A proline starts a short helix on the surface of our target, a DUF1499 domain-containing protein from Paludibaculum, with another helix and stretches of loop close by. We are fitting a nanobody to this region by mutation. All structures and outcomes here are computed predictions, not measurements.

The target: MLCPALLLLAALPAKPAGHCDSNPETAWCQAKTIFICARSGFMREAELERAIIQKPEFAKTGLVITRTQKDADLVLEVRRKPFTSQFTISVIDRRRQLLLGSDRSNSIGGHIEPKLANDFVRMLRANR

The starting nanobody: EVQLVESGGGLVQAGGSLRLSCVASGISLDSFAMAWYRQPPGNERDWVATIQNGIPVYADSVKGRFTVSRDNAKNTLYLQMNSLEPEDTATYYCWDRRTRIWGQGTLVTVSS

Here is the predicted structure of the unmutated complex.
């Protein structure tokens, strides 16, 4: 299943330092919903969702995975670099169309879904 | 309006078991992303467990002893607590992650 392409605006990297107690107004801290958007047939979207839900760091956040992108506060987008084992995971503020964070992993040495879930959780821990 | 009502708390000896219930009204449980939190006396609320899309996740301190489940027909979330220890003494709250509504809490006291 293919996700609709998102038009990304050039964004300043605004990764707040610390917890939502000191920076409660950020998109990371205000978000209630997230939509998972896998743009690669080489990754199983349901397994990524499962891997994320099972992380205590996600379970603590109060984020709810939504089935409708238009209602989501955040979009978690996964893309594979063609003809490689490299995947990019990005967190996007849907309403502002701004990149909030990204990371890369590859599928060498195991399944990609747990690695991408770890990348996402690292971003949550750094920014919520 | 959404309401959450916890029940099933009480006094229990260490090693004992309790089952807490959280009855939801005003929202369908089939779309719930729900959590249990607890607040020990004089301390901050601590996360205990979450269930979303049928998948439960537990804090390390309760894993293997506590089980979260739900009954959609009764619109009820359960927390089965086994092998209770005095450190589990707290007021237990259920929380709806979508509406961010808290229940009023149910006190669990575990004596040695």
């Amino acid at each position: 299943m293919l996700c609709p392409a998102l038009l990304l605006l050039a964004a300043l990297p605004a990764k707040p330092a610390g917890h939502c107690d000191s920076n409660p107004e950020t998109a990371w801290c205000q978000a209630k919903t997230i939509f998972i958007c896998a743009r690669s047939g080489f990754m199983r979207e349901a397994e990524l969702e499962r891997a994320i839900i099972q992380k205590p760091e996600f379970a603590k956040t109060g984020l709810v995975i939504t089935r409708t992108q238009k209602d989501a506060d955040l979009v978690l987008e996964v893309r594979r670099k063609p003809f490689t084992s490299q995947f990019t995971i990005s967190v996007i503020d849907r309403r502002r169309q701004l990149l909030l964070g990204s990371d890369r992993s590859n599928s060498i040495g195991g399944h990609i879904e747990p690695k991408l879930a770890n990348d996402f959780v690292r971003m949550l821990r750094a920014n919520r | 309006e959404v309401q959450l009502v916890e029940s099933g708390g009480g006094l229990v000896q260490a090693g004992g078991s309790l089952r807490l219930s959280c009855v939801a009204s005003g929202i369908s449980l089939d779309s719930f992303a729900m959590a249990w939190y607890r607040q020990p006396p004089g301390n901050e609320r601590d996360w205990v467990a979450t269930i979303q899309n049928g998948i439960p996740v537990y804090a390390d301190s309760v894993k293997g002893r506590f089980t979260v489940s739900r009954d959609n027909a009764k619109n009820t979330l359960y927390l089965q607590m086994n092998s209770l220890e005095p450190e589990d003494t707290a007021t237990y709250y259920c929380w709806d992650r979508r509406t961010r509504i808290w229940g009023q809490g149910t006190l669990v006291t575990v004596s040695s």

Numbering runs sequentially along each chain, not by an antibody scheme. Every round mutates the nanobody and compares it with the baseline, the best design so far.

## Round 1: N53L

Asn53 sits in CDR2 of the starting nanobody, which has no reliable docked position. Does N53L raise, lower or preserve predicted binding?

Result: It raises it, and becomes the baseline.

Leu53 rests against the target's Ile53. Leucine may suit this nonpolar partner better than the short, polar asparagine does.

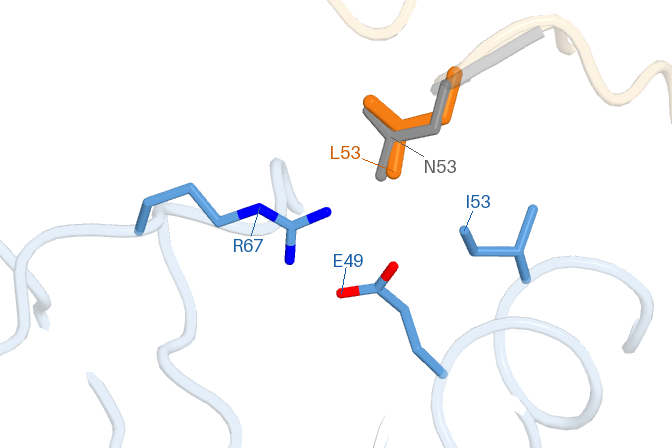
N53L near the target's Glu49, Ile53 and Arg67, with the old side chain gray, the new one orange and target residues blue. Throughout, dashed lines are the polar contacts of just the one model drawn; some don't hold up in repeat predictions, and the text doesn't count them.

## Round 2: V57T

Val57, in CDR2, nestles against the target's Gln54, Pro56 and Ala59. Would V57T hurt the modelled grip?

Result: Yes, severely.

The nanobody no longer docks convincingly. Threonine has nearly valine's shape, so the likely problem is a hydroxyl pressed against nonpolar proline and alanine.

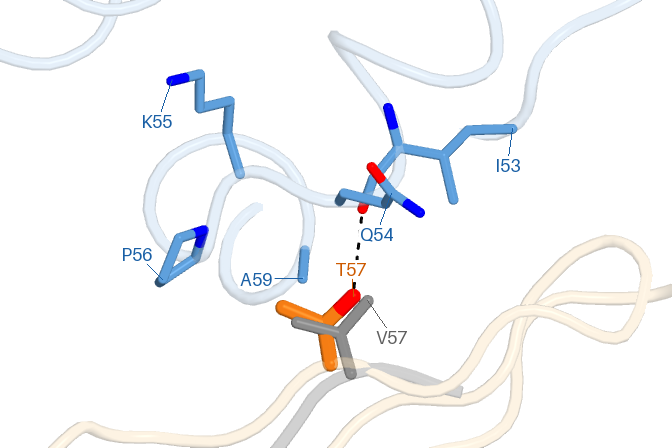
V57T beside the target's Gln54, Pro56 and Ala59.

## Round 3: Y58F

Neighboring Tyr58 makes no lasting contact with the target. How does Y58F stack up on predicted binding?

Result: Roughly level, so the baseline stays.

Phenylalanine makes no lasting contact either, and the missing hydroxyl appears unimportant.

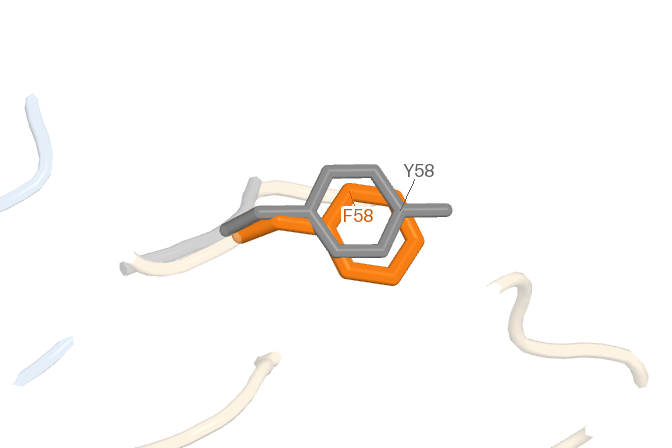
Y58F, with no target residue close enough to draw.

## Round 4: S31Y

Ser31, in CDR1, just grazes the target's Val64. Is S31Y predicted to bind more strongly or more weakly?

Result: More weakly.

Tyrosine finds no steady partner, and the nanobody's Arg97, Arg98 and Arg100 lose hydrogen bonds to the target's Cys29, Lys32 and Gln30, respectively. The bulky ring may unsettle CDR3.

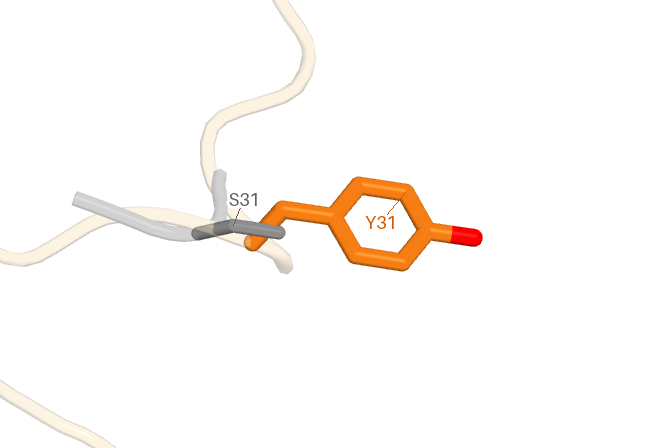
S31Y, with no target residue near enough to show.

## Round 5: Q52N

Gln52, in CDR2, hydrogen-bonds to the target backbone at Leu63 and Ile65 and leans on Val64. Does Q52N raise, lower or preserve computed binding?

Result: It lowers it sharply.

No dependable pose remains. Asparagine has the same amide on a chain one carbon shorter, probably too short to reach that backbone.

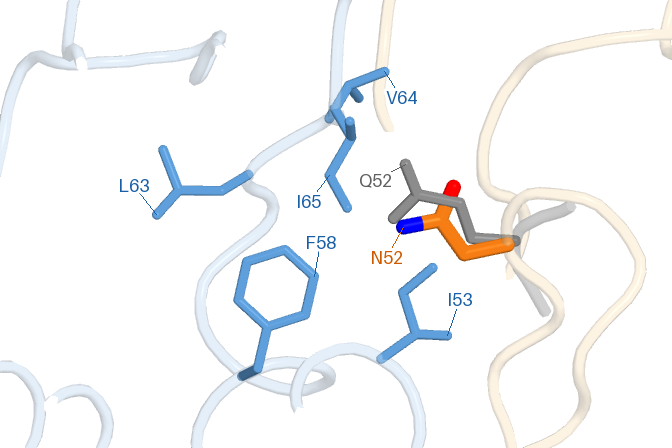
Q52N beside the target's Leu63, Val64 and Ile65.

## Round 6: T50K

Thr50, in CDR2, touches the target's Ala59 and hydrogen-bonds to its backbone. Would T50K hurt the predicted grip?

Result: Yes, badly.

The docking becomes uncertain. A long, charged lysine probably cannot fit where a compact hydroxyl meets the backbone.

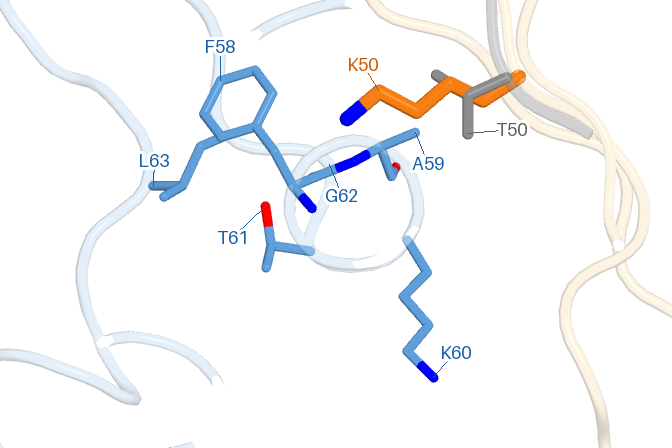
T50K laid onto the earlier design's pose, near the target's Phe58, Ala59 and Lys60.

## Round 7: V57E

Val57 still covers the target's Gln54, Pro56 and Ala59. How does V57E compare with the baseline on modelled binding?

Result: Far behind it.

The variant has no trustworthy pose. Burying a carboxylate against this largely nonpolar patch is likely costly.

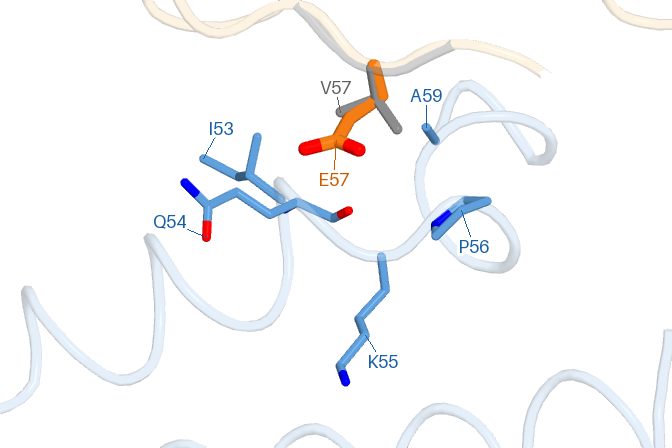
V57E overlaid on the earlier pose, by the target's Gln54, Pro56 and Ala59.

## Round 8: R97G

Arg97, in CDR3, hydrogen-bonds to the target backbone at Cys29, Ala31 and Thr61. It also touches the target's Lys32 and Gly62 and lies near its positively charged Arg128. Is R97G a stronger or weaker predicted binder?

Result: Stronger, and it is the new baseline.

Glycine only brushes the target's Val64, but its neighbors rearrange. The nanobody's Trp95 now meets the target's Gly62, and Arg98 loses its bond to Lys32. The nanobody's Arg100 trades its bond to Gln30 for one to the Gly62 backbone, and its charge is no longer close to Lys32's. Extra room and less repulsion may outweigh the lost hydrogen bonds.

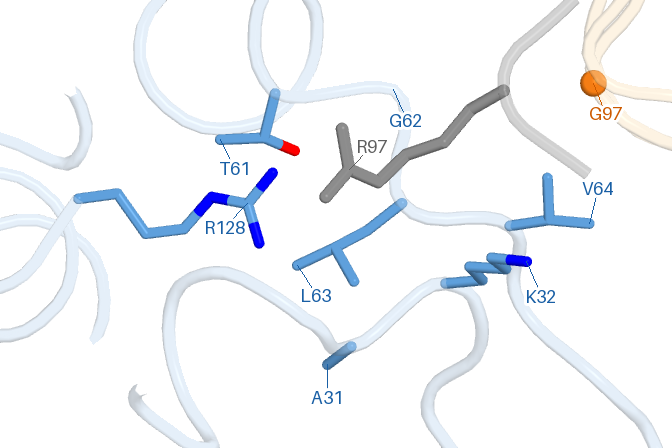
R97G among the target's Lys32, Gly62, Val64 and Arg128.

## Round 9: R100M

Arg100, in CDR3, lies along the target's Lys32 and hydrogen-bonds to the backbone there and at Gly62. Does R100M raise, lower or preserve expected binding?

Result: It lowers it.

Methionine keeps the contact with Lys32 but makes no hydrogen bonds. Arginine's flat, polar tip seems to offer something a plain chain cannot.

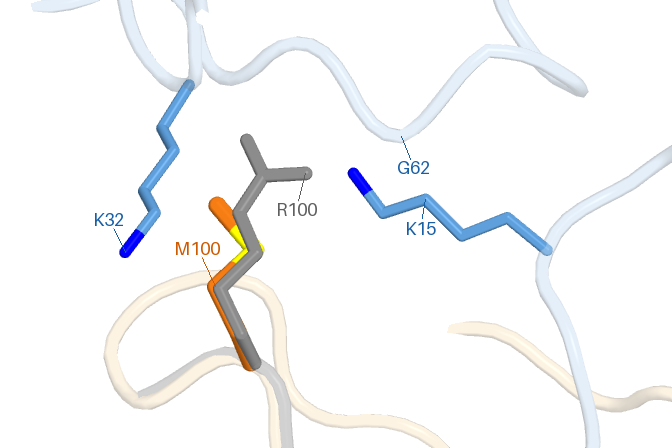
R100M near the target's Lys32 and Gly62, with the old binder laid onto the new pose.

## Round 10: L53Q

The nanobody's Leu53 now touches the target's Glu49 and Ile53. Would L53Q hurt the computed grip?

Result: No, it should hold steady. Leucine stays.

Glutamine still meets Ile53, though not Glu49. Since this polar residue does as well, leucine's advantage over asparagine may not be a simple matter of greasiness.

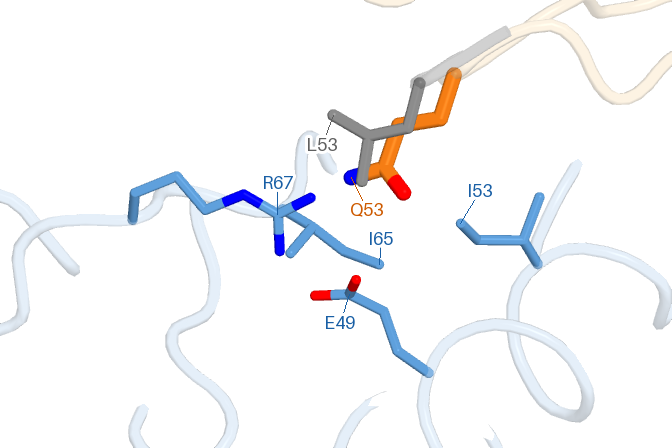
L53Q beside the target's Glu49 and Ile53.

## Round 11: V57H

We return to Val57, seated on the target's Gln54, Pro56 and Ala59. How does V57H stack up on predicted binding?

Result: Far behind the baseline.

Docking is again unreliable. Histidine, like threonine and glutamate, brings polar atoms to a spot that apparently rejects them.

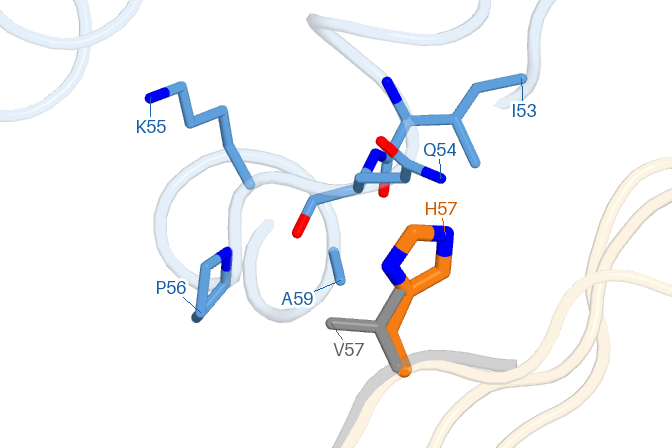
V57H placed on the earlier pose, near the target's Gln54, Pro56 and Ala59.

## Round 12: A33L

Ala33, in CDR1, makes only glancing contact with the target's Val64. Is A33L modelled as a stronger or weaker binder?

Result: Much stronger, and it takes over as the baseline.

Leucine settles against the target's Gly62 and Val64, plausibly filling space that alanine leaves empty. The nanobody's Gln52 also gains contact with the target's Ile65. The improvement comes even though the nanobody's Arg100 loses its bond to Gly62 and again brings its charge near Lys32.

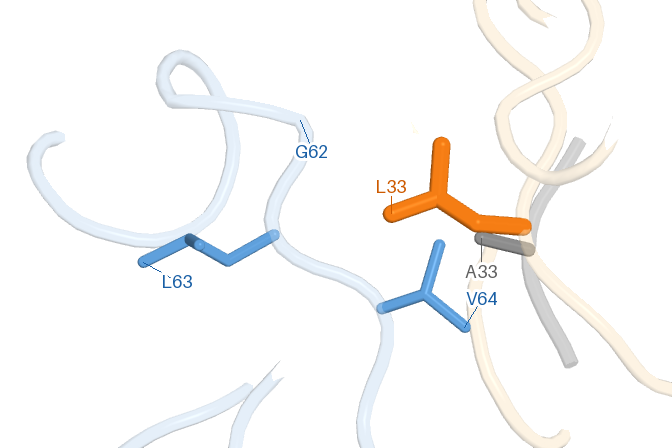
A33L beside the target's Gly62, Leu63 and Val64.

## Round 13: S28A

Ser28, in CDR1, has no consistent partner on the target. Does S28A raise, lower or preserve predicted binding?

Result: It preserves it, leaving the baseline unchanged.

Alanine has no partner either, so this position seems to lie outside the interface.

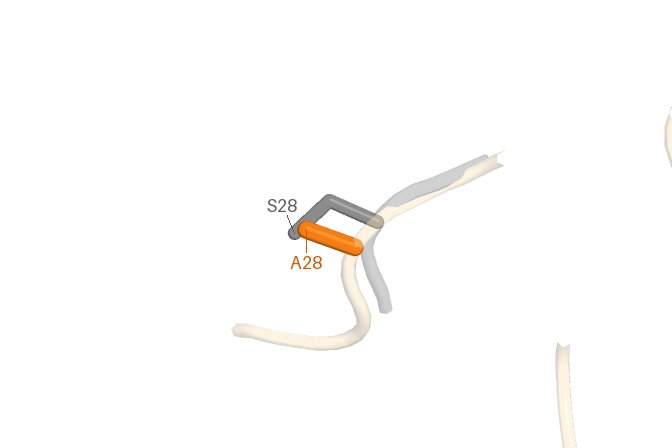
S28A, with no target residue close enough to appear.

## Round 14: D30S

Asp30, also in CDR1, forms no persistent contact with the target. Would D30S hurt the modelled grip?

Result: No, it should stay about the same. Aspartate is kept.

Serine also stays clear of the target, suggesting that the negative charge matters little here.

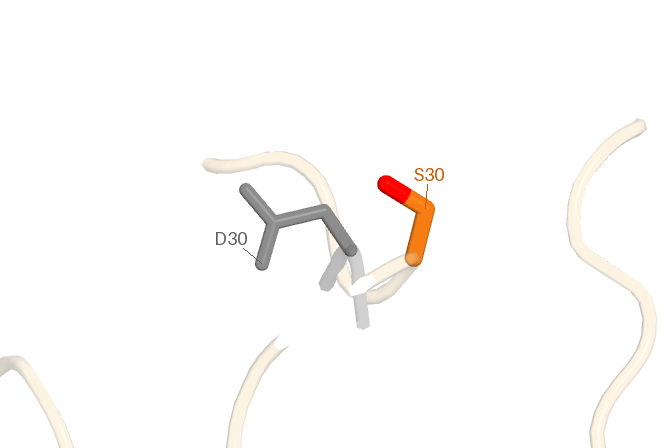
D30S, with no target residue in drawing range.

## Round 15: R100K

Arg100 rests against the target's Lys32, with their positive charges close together. How does R100K compare on computed binding?

Result: It falls behind the baseline.

Lysine still touches Lys32, and the contacts do not explain the drop. With methionine also worse, arginine's tip may matter more than charge or length alone.

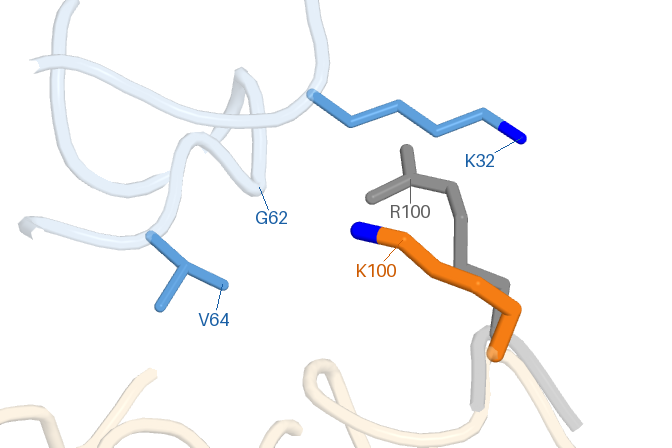
R100K near the target's Lys32, Gly62 and Val64.

## Round 16: G97T

Gly97, in CDR3, lightly touches the target's Val64. Is G97T a stronger or weaker predicted binder?

Result: Much weaker.

Threonine contacts the target's Gly62, while the nanobody's Trp95 loses its hold on that residue. Even a small side chain may crowd this spot or restrict the loop's shape.

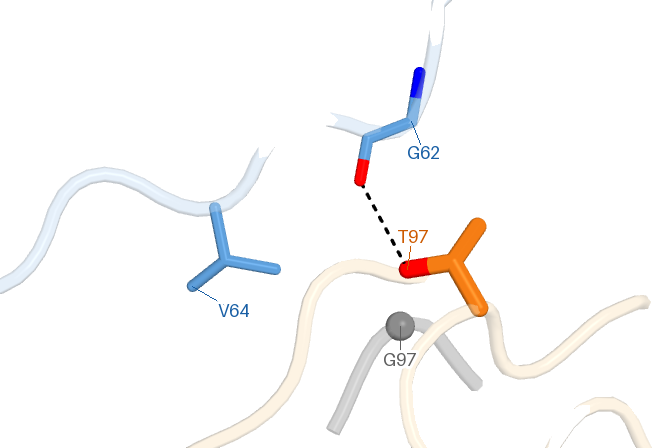
G97T beside the target's Gly62 and Val64.

## Round 17: G97R

G97R replaces that same glycine, skimming the target's Val64, with the original arginine, now in a nanobody carrying Leu33. Does it raise, lower or preserve expected binding?

Result: It lowers it greatly.

Arginine touches the target's Lys32 and Val64 and hydrogen-bonds to the Gly62 backbone, but the nanobody's Gln52 loses its packing against Ile65. As with threonine, added bulk probably disturbs the surrounding fit.

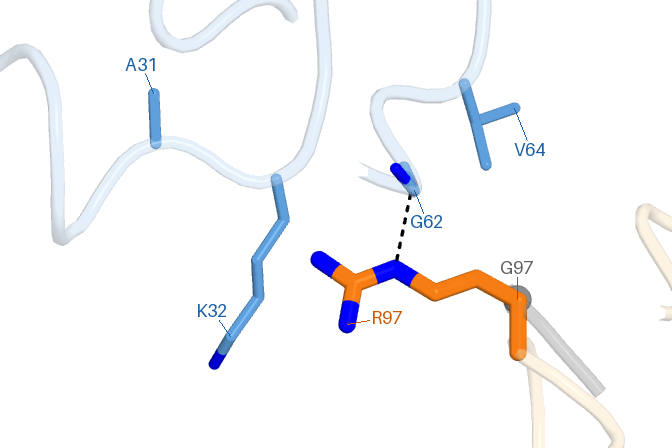
G97R among the target's Ala31, Lys32, Gly62 and Val64.

## What this target wants

The best design is the round 12 baseline, carrying N53L, R97G and A33L. It docks confidently and is predicted to bind far better than the start.

Its sequence: EVQLVESGGGLVQAGGSLRLSCVASGISLDSFLMAWYRQPPGNERDWVATIQLGIPVYADSVKGRFTVSRDNAKNTLYLQMNSLEPEDTATYYCWDGRTRIWGQGTLVTVSS

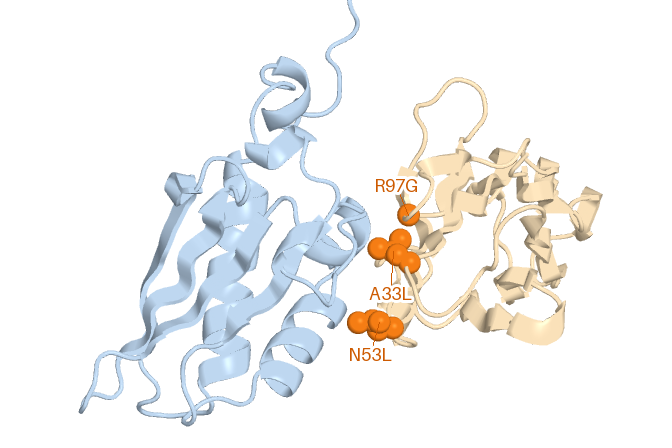
The final complex, with the target pale blue, the nanobody pale orange and side chains that differ from the start as orange spheres.

On the target's helices, the predictions favor a compact, nonpolar Val57 over Pro56 and Ala59, with a small hydrogen-bonding Thr50 beside it. Leucine or glutamine at nanobody position 53 serves against the target's Ile53. The nanobody's framework Trp47 covers Pro56, Ala59 and Lys60, and its Ile55 meets Arg50 and Ile53, though neither is tested by mutation.

On the target's loops, they favor Gln52 for reaching the backbone of Leu63 and Ile65, and a hydrophobic Leu33 against Gly62 and Val64. Glycine does best at nanobody position 97, apparently leaving room for Trp95, and arginine at 100, alongside the target's Lys32.

The changes to avoid in the nanobody are polar residues at 57, lysine at 50, a shorter amide at 52, a bulky ring at 31, a side chain at 97, and methionine or lysine at 100. The conservative swaps at 28, 30 and 58 make little predicted difference.